# Shaping a nanobody against a PRC-barrel protein

The starting design is a nanobody that rests all three of its CDR loops against an archaeal PRC-barrel domain protein.

Target sequence: MLVEMTQLVDRDVYTQEGRLLGRVTNVVLDVEGARIDGLYIAEPNALLVEESRSINVPFRWVSAVSDVILLKYFPRRITVKKASAAAKSSETPAAGGHAAQRAA

Starting nanobody: DVQLVESGGGVVQPGGSLRLSCVASGYTDGTYVVGWYRQAPGKEREKVAHIYDFGDTDYADSAKGRFTISRDESKNTVYLQMNSLRPEDTAAYYCRADNELFNEYYWGQGTLVTVSS

Backbone model:
Amino acid sequence: MLVEMTQLVDRDVYTQEGRLLGRVTNVVLDVEGARIDGLYIAEPNALLVEESRSINVPFRWVSAVSDVILLKYFPRRITVKKASAAAKSSETPAAGGHAAQRAA
Amino acid sequence: DVQLVESGGGVVQPGGSLRLSCVASGYTDGTYVVGWYRQAPGKEREKVAHIYDFGDTDYADSAKGRFTISRDESKNTVYLQMNSLRPEDTAAYYCRADNELFNEYYWGQGTLVTVSS
């Protein structure tokens, strides 16, 4: 099925349990793979994602794209930890550090 | 904080087998994509295998047919079963866990695998 990018932005996203997760703010692309990587939601439902922390929903979790976007999976609740810097990317491993680092 | 501890490395003869383990702690709720990477001296770190949130796996060409990645969710452990080892498999092996929801990733400290006569 072919989907236009503008059909994704601003669309409401529901979990497999019918709960409103949030609205798509932007779409993240995997340019090398020529595919959509995920759906970025800037302010998701605080009951599902603690503090409404922004998330990138992997596109492989999407079940349907219609008037709304339906996920085939979403964790029941996502808690948020404050991150500390740690591991580096594919270069030399950092000694003993503890951190979250965003995936490229 | 998420921490990954690899184990199971060692010295084996060609044709031998090893099972690497990656034990995770500190995961938040959600799913993590976990992978094994390796780095031989003087070379760039390269993907060996990934296991995804629905159990799907993928492998580098060099690992297909010889290595198997698997997950034991009850132990927060991901394994890499390495069979039919060759000298070119000699490397430091690293576990990586990706929390795709937050675009965060973590590396382990590595475990050394040496395949030699």
């Amino acid at each position: 099925m072919l989907v236009e990018m503008t059909q994704l932005v601003d669309r409401d996203v529901y979990t497999q349990e019918g709960r409103l997760l949030g609205r798509v703010t932007n779409v993240v692309l995997d340019v090398e793979g020529a595919r959509i990587d995920g759906l970025y939601i800037a302010e998701p439902n605080a009951l599902l994602v603690e503090e409404s922390r922004s998330i990138n929903v992997p596109f492989r979790w999407v079940s349907a794209v219609s008037d709304v976007i339906l996920l085939k999976y979403f964790p029941r609740r996502i808690t948020v930890k404050k991150a500390s810097a740690a591991a580096k990317s594919s270069e030399t491993p950092a000694a003993g550090g503890h951190a979250a680092q965003r995936a490229a | 904080d998420v921490q990954l501890v690899e184990s199971g490395g060692g010295v084996v003869q060609p044709g031998g087998s090893l099972r690497l383990s990656c034990v995770a702690s500190g995961y938040t709720d959600g799913t993590y994509v976990v992978g094994w990477y390796r780095q031989a001296p003087g070379k760039e770190r390269e993907k060996v295998a990934h296991i995804y949130d629905f159990g799907d796996t993928d492998y580098a060409d060099s690992a297909k047919g010889r290595f198997t990645i698997s997950r034991d969710e009850s132990k927060n452990t991901v394994y890499l079963q390495m069979n039919s080892l060759r000298p070119e498999d000699t490397a430091a092996y690293y576990c990586r866990a990706d929390n795709e929801l937050f675009n965060e990733y973590y590396w382990g400290q590595g475990t050394l695998v040496t395949v030699s006569s």

Numbering runs sequentially along each chain, not by an antibody scheme. CDR1 lies against target Y73, I78 and K81, and CDR2 meets target R60 and W61. CDR3 follows the target strand around N56 and also touches the target's C-terminal tail. All structures and binding outcomes here come from computation, with no experimental measurement.

## CDR2 and the length of CDR3

The first design makes D53→R and E104→D. Binder D53 forms a salt bridge with target R60 and a hydrogen bond with W61, while binder E104 pairs with target R53. The changes are predicted to be tolerated, and the start remains the running best. The new arginine hydrogen-bonds to target Y73, and the aspartate touches target R102. Binder D56 takes over pairing with target R60, which may offset the lost bridges.

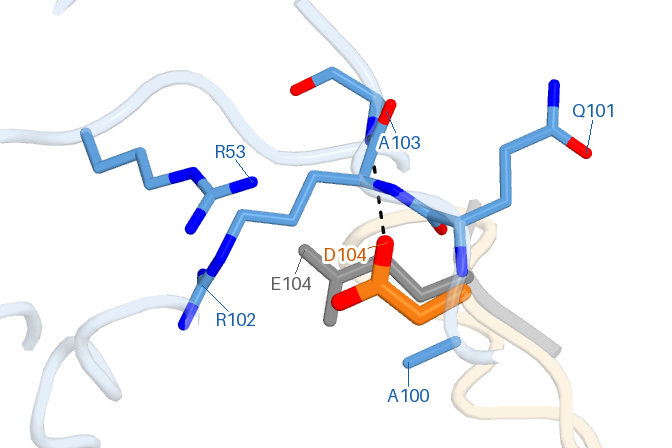
E104→D near target R53 and R102, with the old side chain gray, the new one orange and target residues blue. In every panel, a dashed line is a polar contact in that particular model; the discussion ignores those that don't recur across predictions.

Next come Y105→M and Y106→I, replacing tyrosines that lie along the target's tail from A100 to A103. Computed binding holds level. The methionine still touches the tail, while the isoleucine finds no lasting partner, suggesting that neither ring is essential.

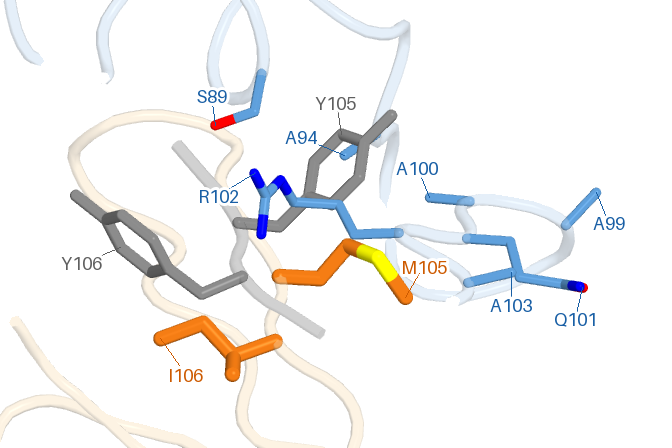
Y105→M and Y106→I with target S89 and A99 through A103.

V33→D alters a residue that grazes target R60, and E100→F one that bridges to it, touches target P58 and sits near the like charge of D37. The predicted effect is negative. The aspartate now pairs with target R60, and the phenylalanine meets target D37, N56 and P58. The relocated bridge may be a poor substitute for the original.

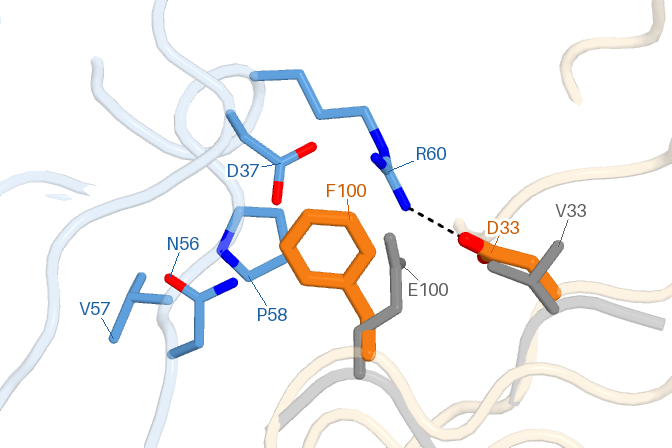
E100→F and V33→D with target D37, N56, P58 and R60.

Y52→L and N99→D replace a tyrosine at the fringe of target R60 and an asparagine with no consistent contact. They are predicted to be harmless, though no improvement. Both replacements stay similarly detached, which probably explains the indifference.

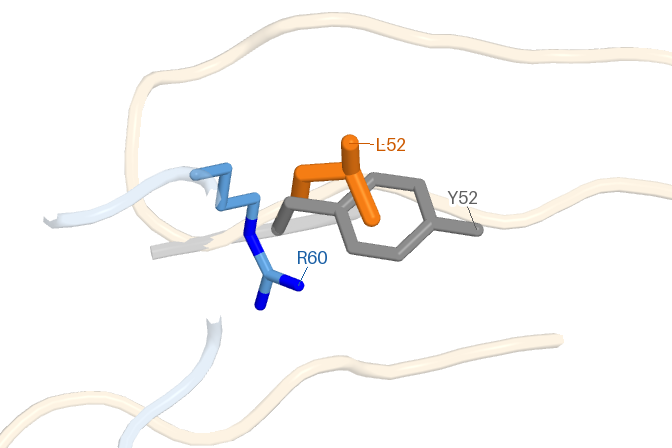
Y52→L beside target R60.

D53→N removes a charge facing target R60, while L101→W enlarges a residue nestled among target I55, V57, W61 and I78. Computed binding goes down. The tryptophan reaches additional residues, including target F74 and P75, but the asparagine lets go of the target. Lost polar contacts or excess bulk could be responsible.

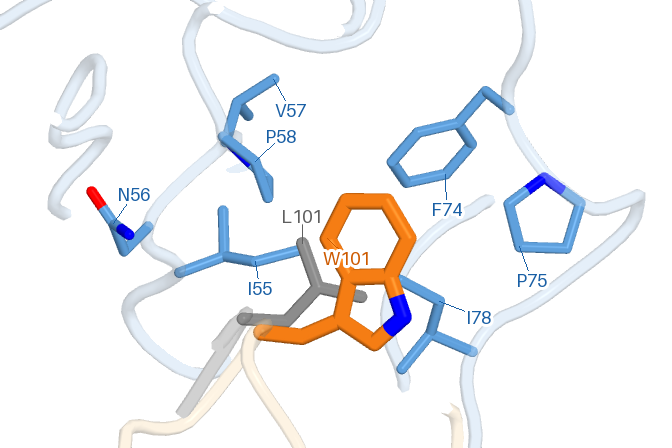
L101→W among target I55, V57, F74, P75 and I78.

N103→F and Y105→Q change residues whose backbones hydrogen-bond to the target's tail, at A103 and Q101 respectively. This design is predicted to be advantageous and becomes the running best. Binder Q105 has no stable contact, but the nanobody resettles with F103 against target V28, Y40 and N56, and binder E100 gains a backbone hydrogen bond to N56. An aromatic ring on folded strands plausibly offers more than a grip on a likely flexible tail.

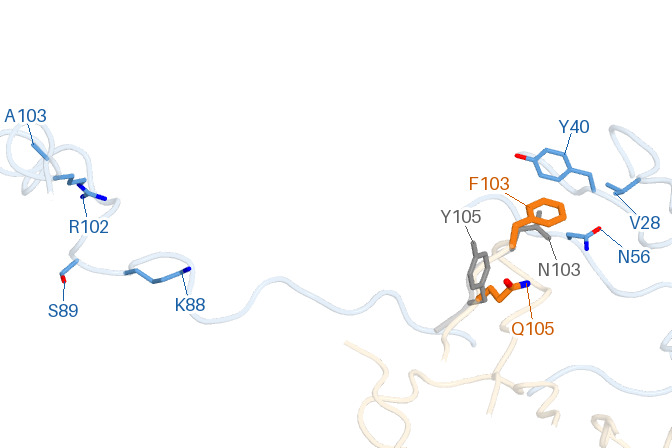
N103→F and Y105→Q with target V28, Y40, N56 and A103.

## Around target W61 and I78

With F103 and Q105 carried forward, T31→N and D53→Y replace a threonine touching target Y73 and the aspartate bonded to target R60 and W61. The pair is predicted to be harmful. The asparagine now touches target W61, and the tyrosine hydrogen-bonds to Y73. A salt bridge lost without replacement may be the cost.

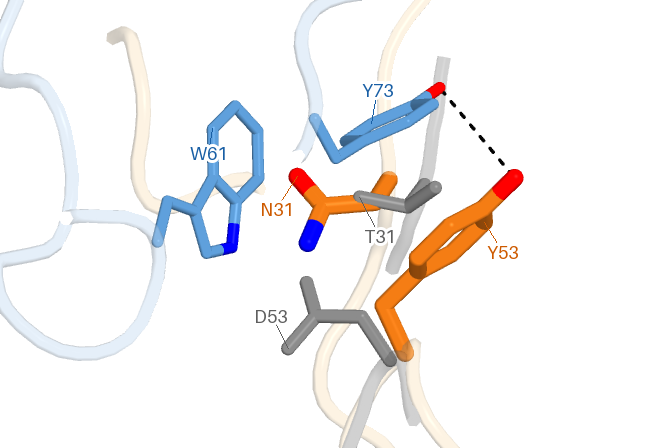
D53→Y and T31→N near target W61 and Y73, with the old binder laid onto the new pose.

F102→E puts an acid in place of a ring that lies against target R53, I55 and I78. Computed binding goes down sharply. The glutamate only skims target I78 and V80, probably because a charge is ill suited to this largely greasy patch.

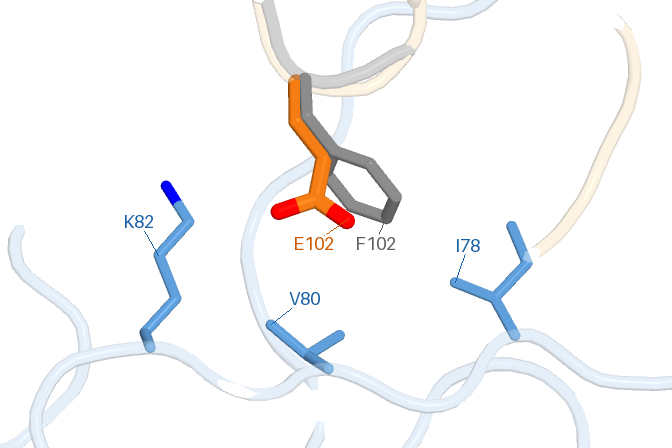
F102→E near target I78, V80 and K82, with the old binder overlaid on the new pose.

Another design combines D29→H with F103→V. The aspartate touches target I78 and hydrogen-bonds to T79, and the phenylalanine covers target V28, Y40 and N56. The predicted effect is negative. Histidine keeps only the I78 contact, and valine appears too short to reach the strands, so either loss could matter.

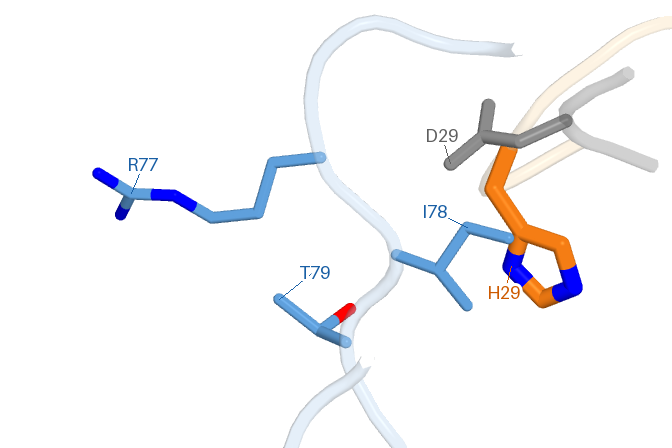
D29→H beside target R77, I78 and T79.

Y52→D and D53→E change a tyrosine resting on target R60 and the aspartate bonded to R60 and W61. Computed binding goes up, and both changes join the running best. Each acid forms a salt bridge with target R60, and binder E53 preserves the hydrogen bond to W61. The extra negative charge around the arginine is a likely reason.

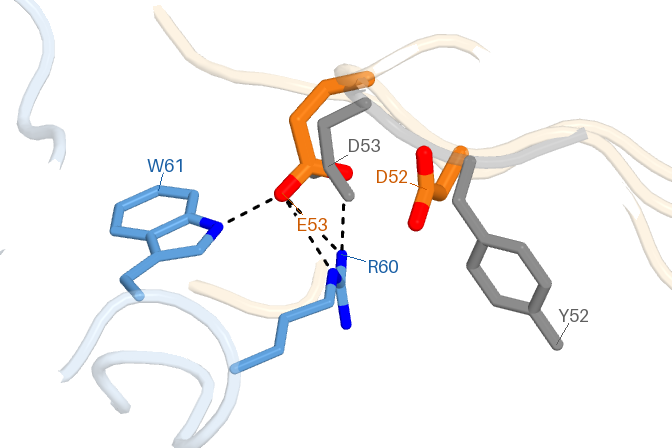
D53→E and Y52→D with target R60 and W61, the old binder superimposed on the new pose.

## Target R60 and the hydrophobic patch

D52→Y reverts one of those bridging acids, while F102→Y adds a hydroxyl to the ring touching target R53, I55, I78 and V80. The combination is predicted to be damaging. Binder Y52 contacts target R60 without a charge pair, and binder Y102 loses target V80. The missing bridge, the added polarity or both may be at fault.

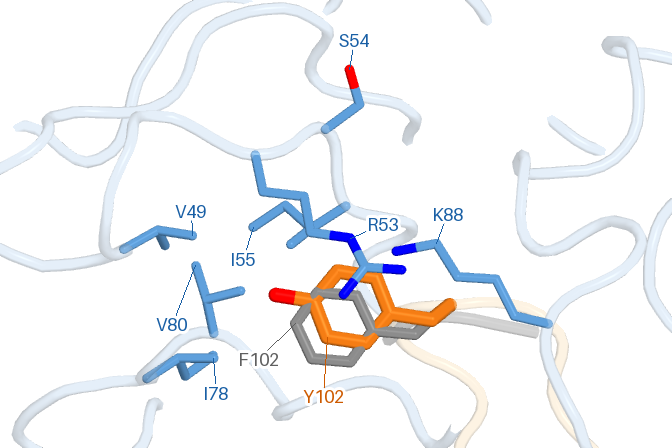
F102→Y among target R53, I55, I78 and V80.

V33→I enlarges the valine at the edge of target R60, and F54→Y modifies a ring set among target R60, W61, K72 and Y73. The predicted effect is strongly negative. The isoleucine remains peripheral, while the tyrosine retains only target Y73. The site may have no room for a hydroxyl, though the isoleucine could also disturb the loops.

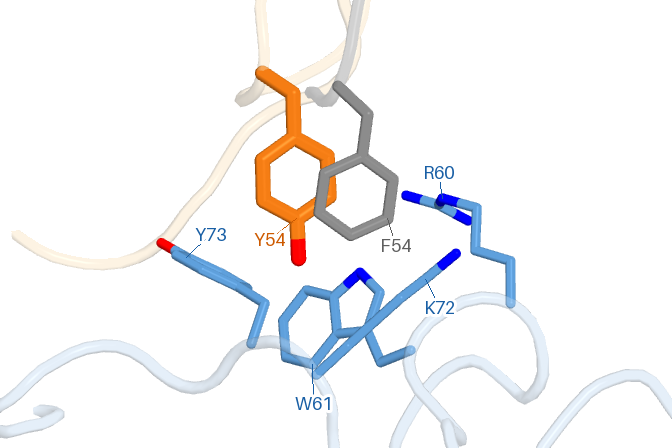
F54→Y with target R60, W61, K72 and Y73.

D52→N neutralizes a partner of target R60, and F102→V shrinks the residue spanning target R53, I55, I78 and V80. Computed binding goes down. The asparagine hardly reaches R60, and the valine keeps only target R53. Both charge pairing and hydrophobic burial seem to suffer.

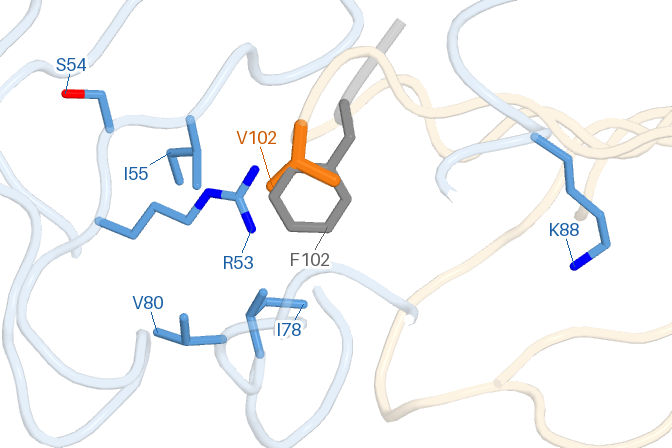
F102→V near target R53, I55, I78 and V80.

D29→L and D52→Y replace two acids, one hydrogen-bonded to target T79 and the other paired with target R60. Together they are predicted to be harmful. The leucine makes no lasting contact, and the tyrosine simply leans on R60. This again fits a role for the charge of binder D52, without isolating it.

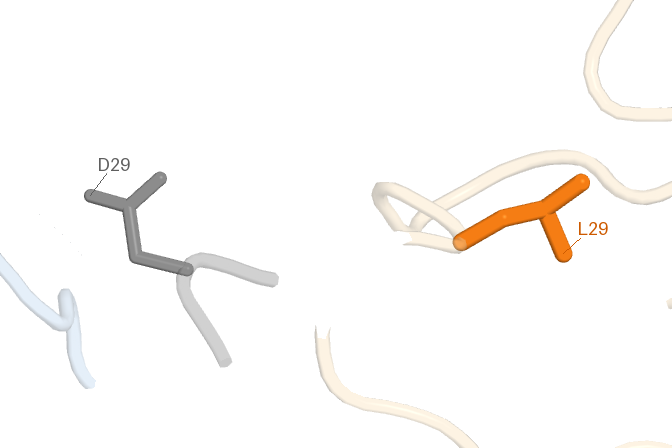
D29→L, with the old binder laid onto the new pose and no target residue near enough to draw.

## CDR1 and the tip of CDR3

T31→H replaces a threonine that now touches target W61 and Y73. The predicted effect is neutral, so the threonine stays. Histidine contacts target Y73 and P75 instead, apparently an even trade.

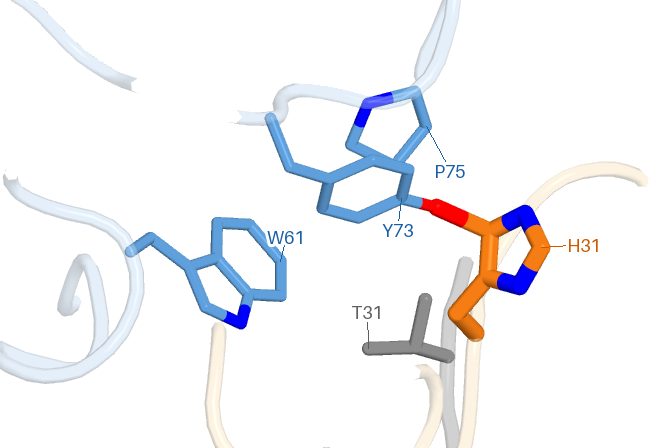
T31→H beside target W61, Y73 and P75.

F102→R swaps the ring on target R53, I55, I78 and V80 for a positive charge. It is predicted to be severely damaging. The arginine makes only glancing contacts, and binder E104 loses its bridge to target R53. Since either charge fares badly here, the patch probably needs a hydrophobic partner.

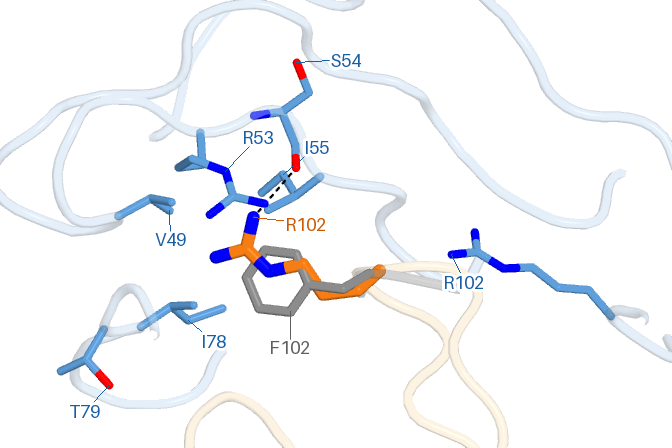
F102→R near target R53, I55, I78 and T79.

V33→L changes only the valine on the margin of target R60. It is predicted to be helpful and enters the running best. The leucine is just as marginal, so its own contacts do not explain the gain. It may act by reseating the nanobody: binder Y27, Y32 and D52 gain close contact with target K81, W61 and R60 respectively, although other contacts lapse, including the bridge from binder E104 to target R53.

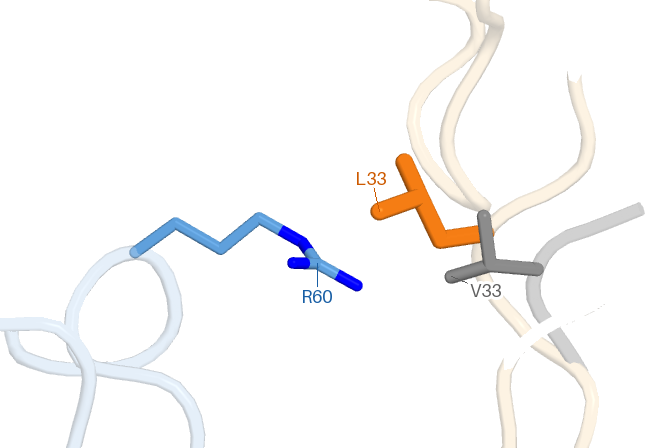
V33→L beside target R60.

E100→G removes a side chain that touches target P58 and pairs with R60, while L101→F enlarges the leucine against target I55, W61 and I78. Computed binding goes down steeply. Both positions keep their backbone hydrogen bonds to target N56, but the salt bridge is gone and the phenylalanine trades target I55 for P58 and P75. Lost charge, a looser loop and an oversized ring could each contribute.

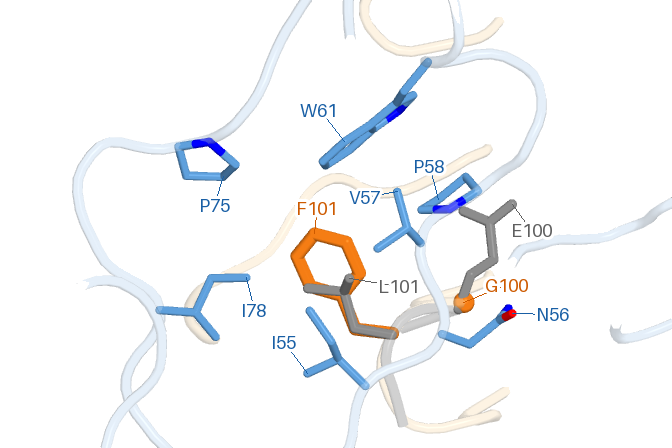
L101→F and E100→G with target I55, N56, P58, W61 and I78.

## The whole interface

The best design overall carries V33→L, Y52→D, D53→E, N103→F and Y105→Q. Its computed binding is far better than the starting design's, and its interface is predicted with confidence.

Final nanobody: DVQLVESGGGVVQPGGSLRLSCVASGYTDGTYLVGWYRQAPGKEREKVAHIDEFGDTDYADSAKGRFTISRDESKNTVYLQMNSLRPEDTAAYYCRADNELFFEQYWGQGTLVTVSS

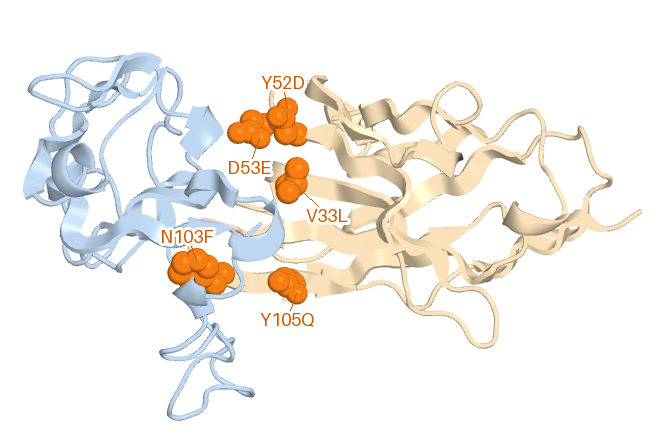
The final complex, with the target pale blue, the binder pale orange and side chains that differ from the start as orange spheres.

The predictions favor a cluster of acids around target R60, supplied by binder D52, E53 and E100. They also favor a hydrophobic CDR3 tip, held by backbone hydrogen bonds to target N56. There, leucine at 101 and phenylalanine at 102 cover target I55 and I78, and phenylalanine at 103 reaches target V28 and Y40. Binder F54 suits the site between target W61 and Y73, and leucine at 33 seems to help indirectly. Contacts with the target's tail appear dispensable.

The clearest thing to avoid is a charge at binder position 102. Designs that shrink binder 102 or 103, put a ring at 101, add a hydroxyl at 54, or remove the acid at 52 or 100 also lose predicted binding, though that evidence comes from paired changes.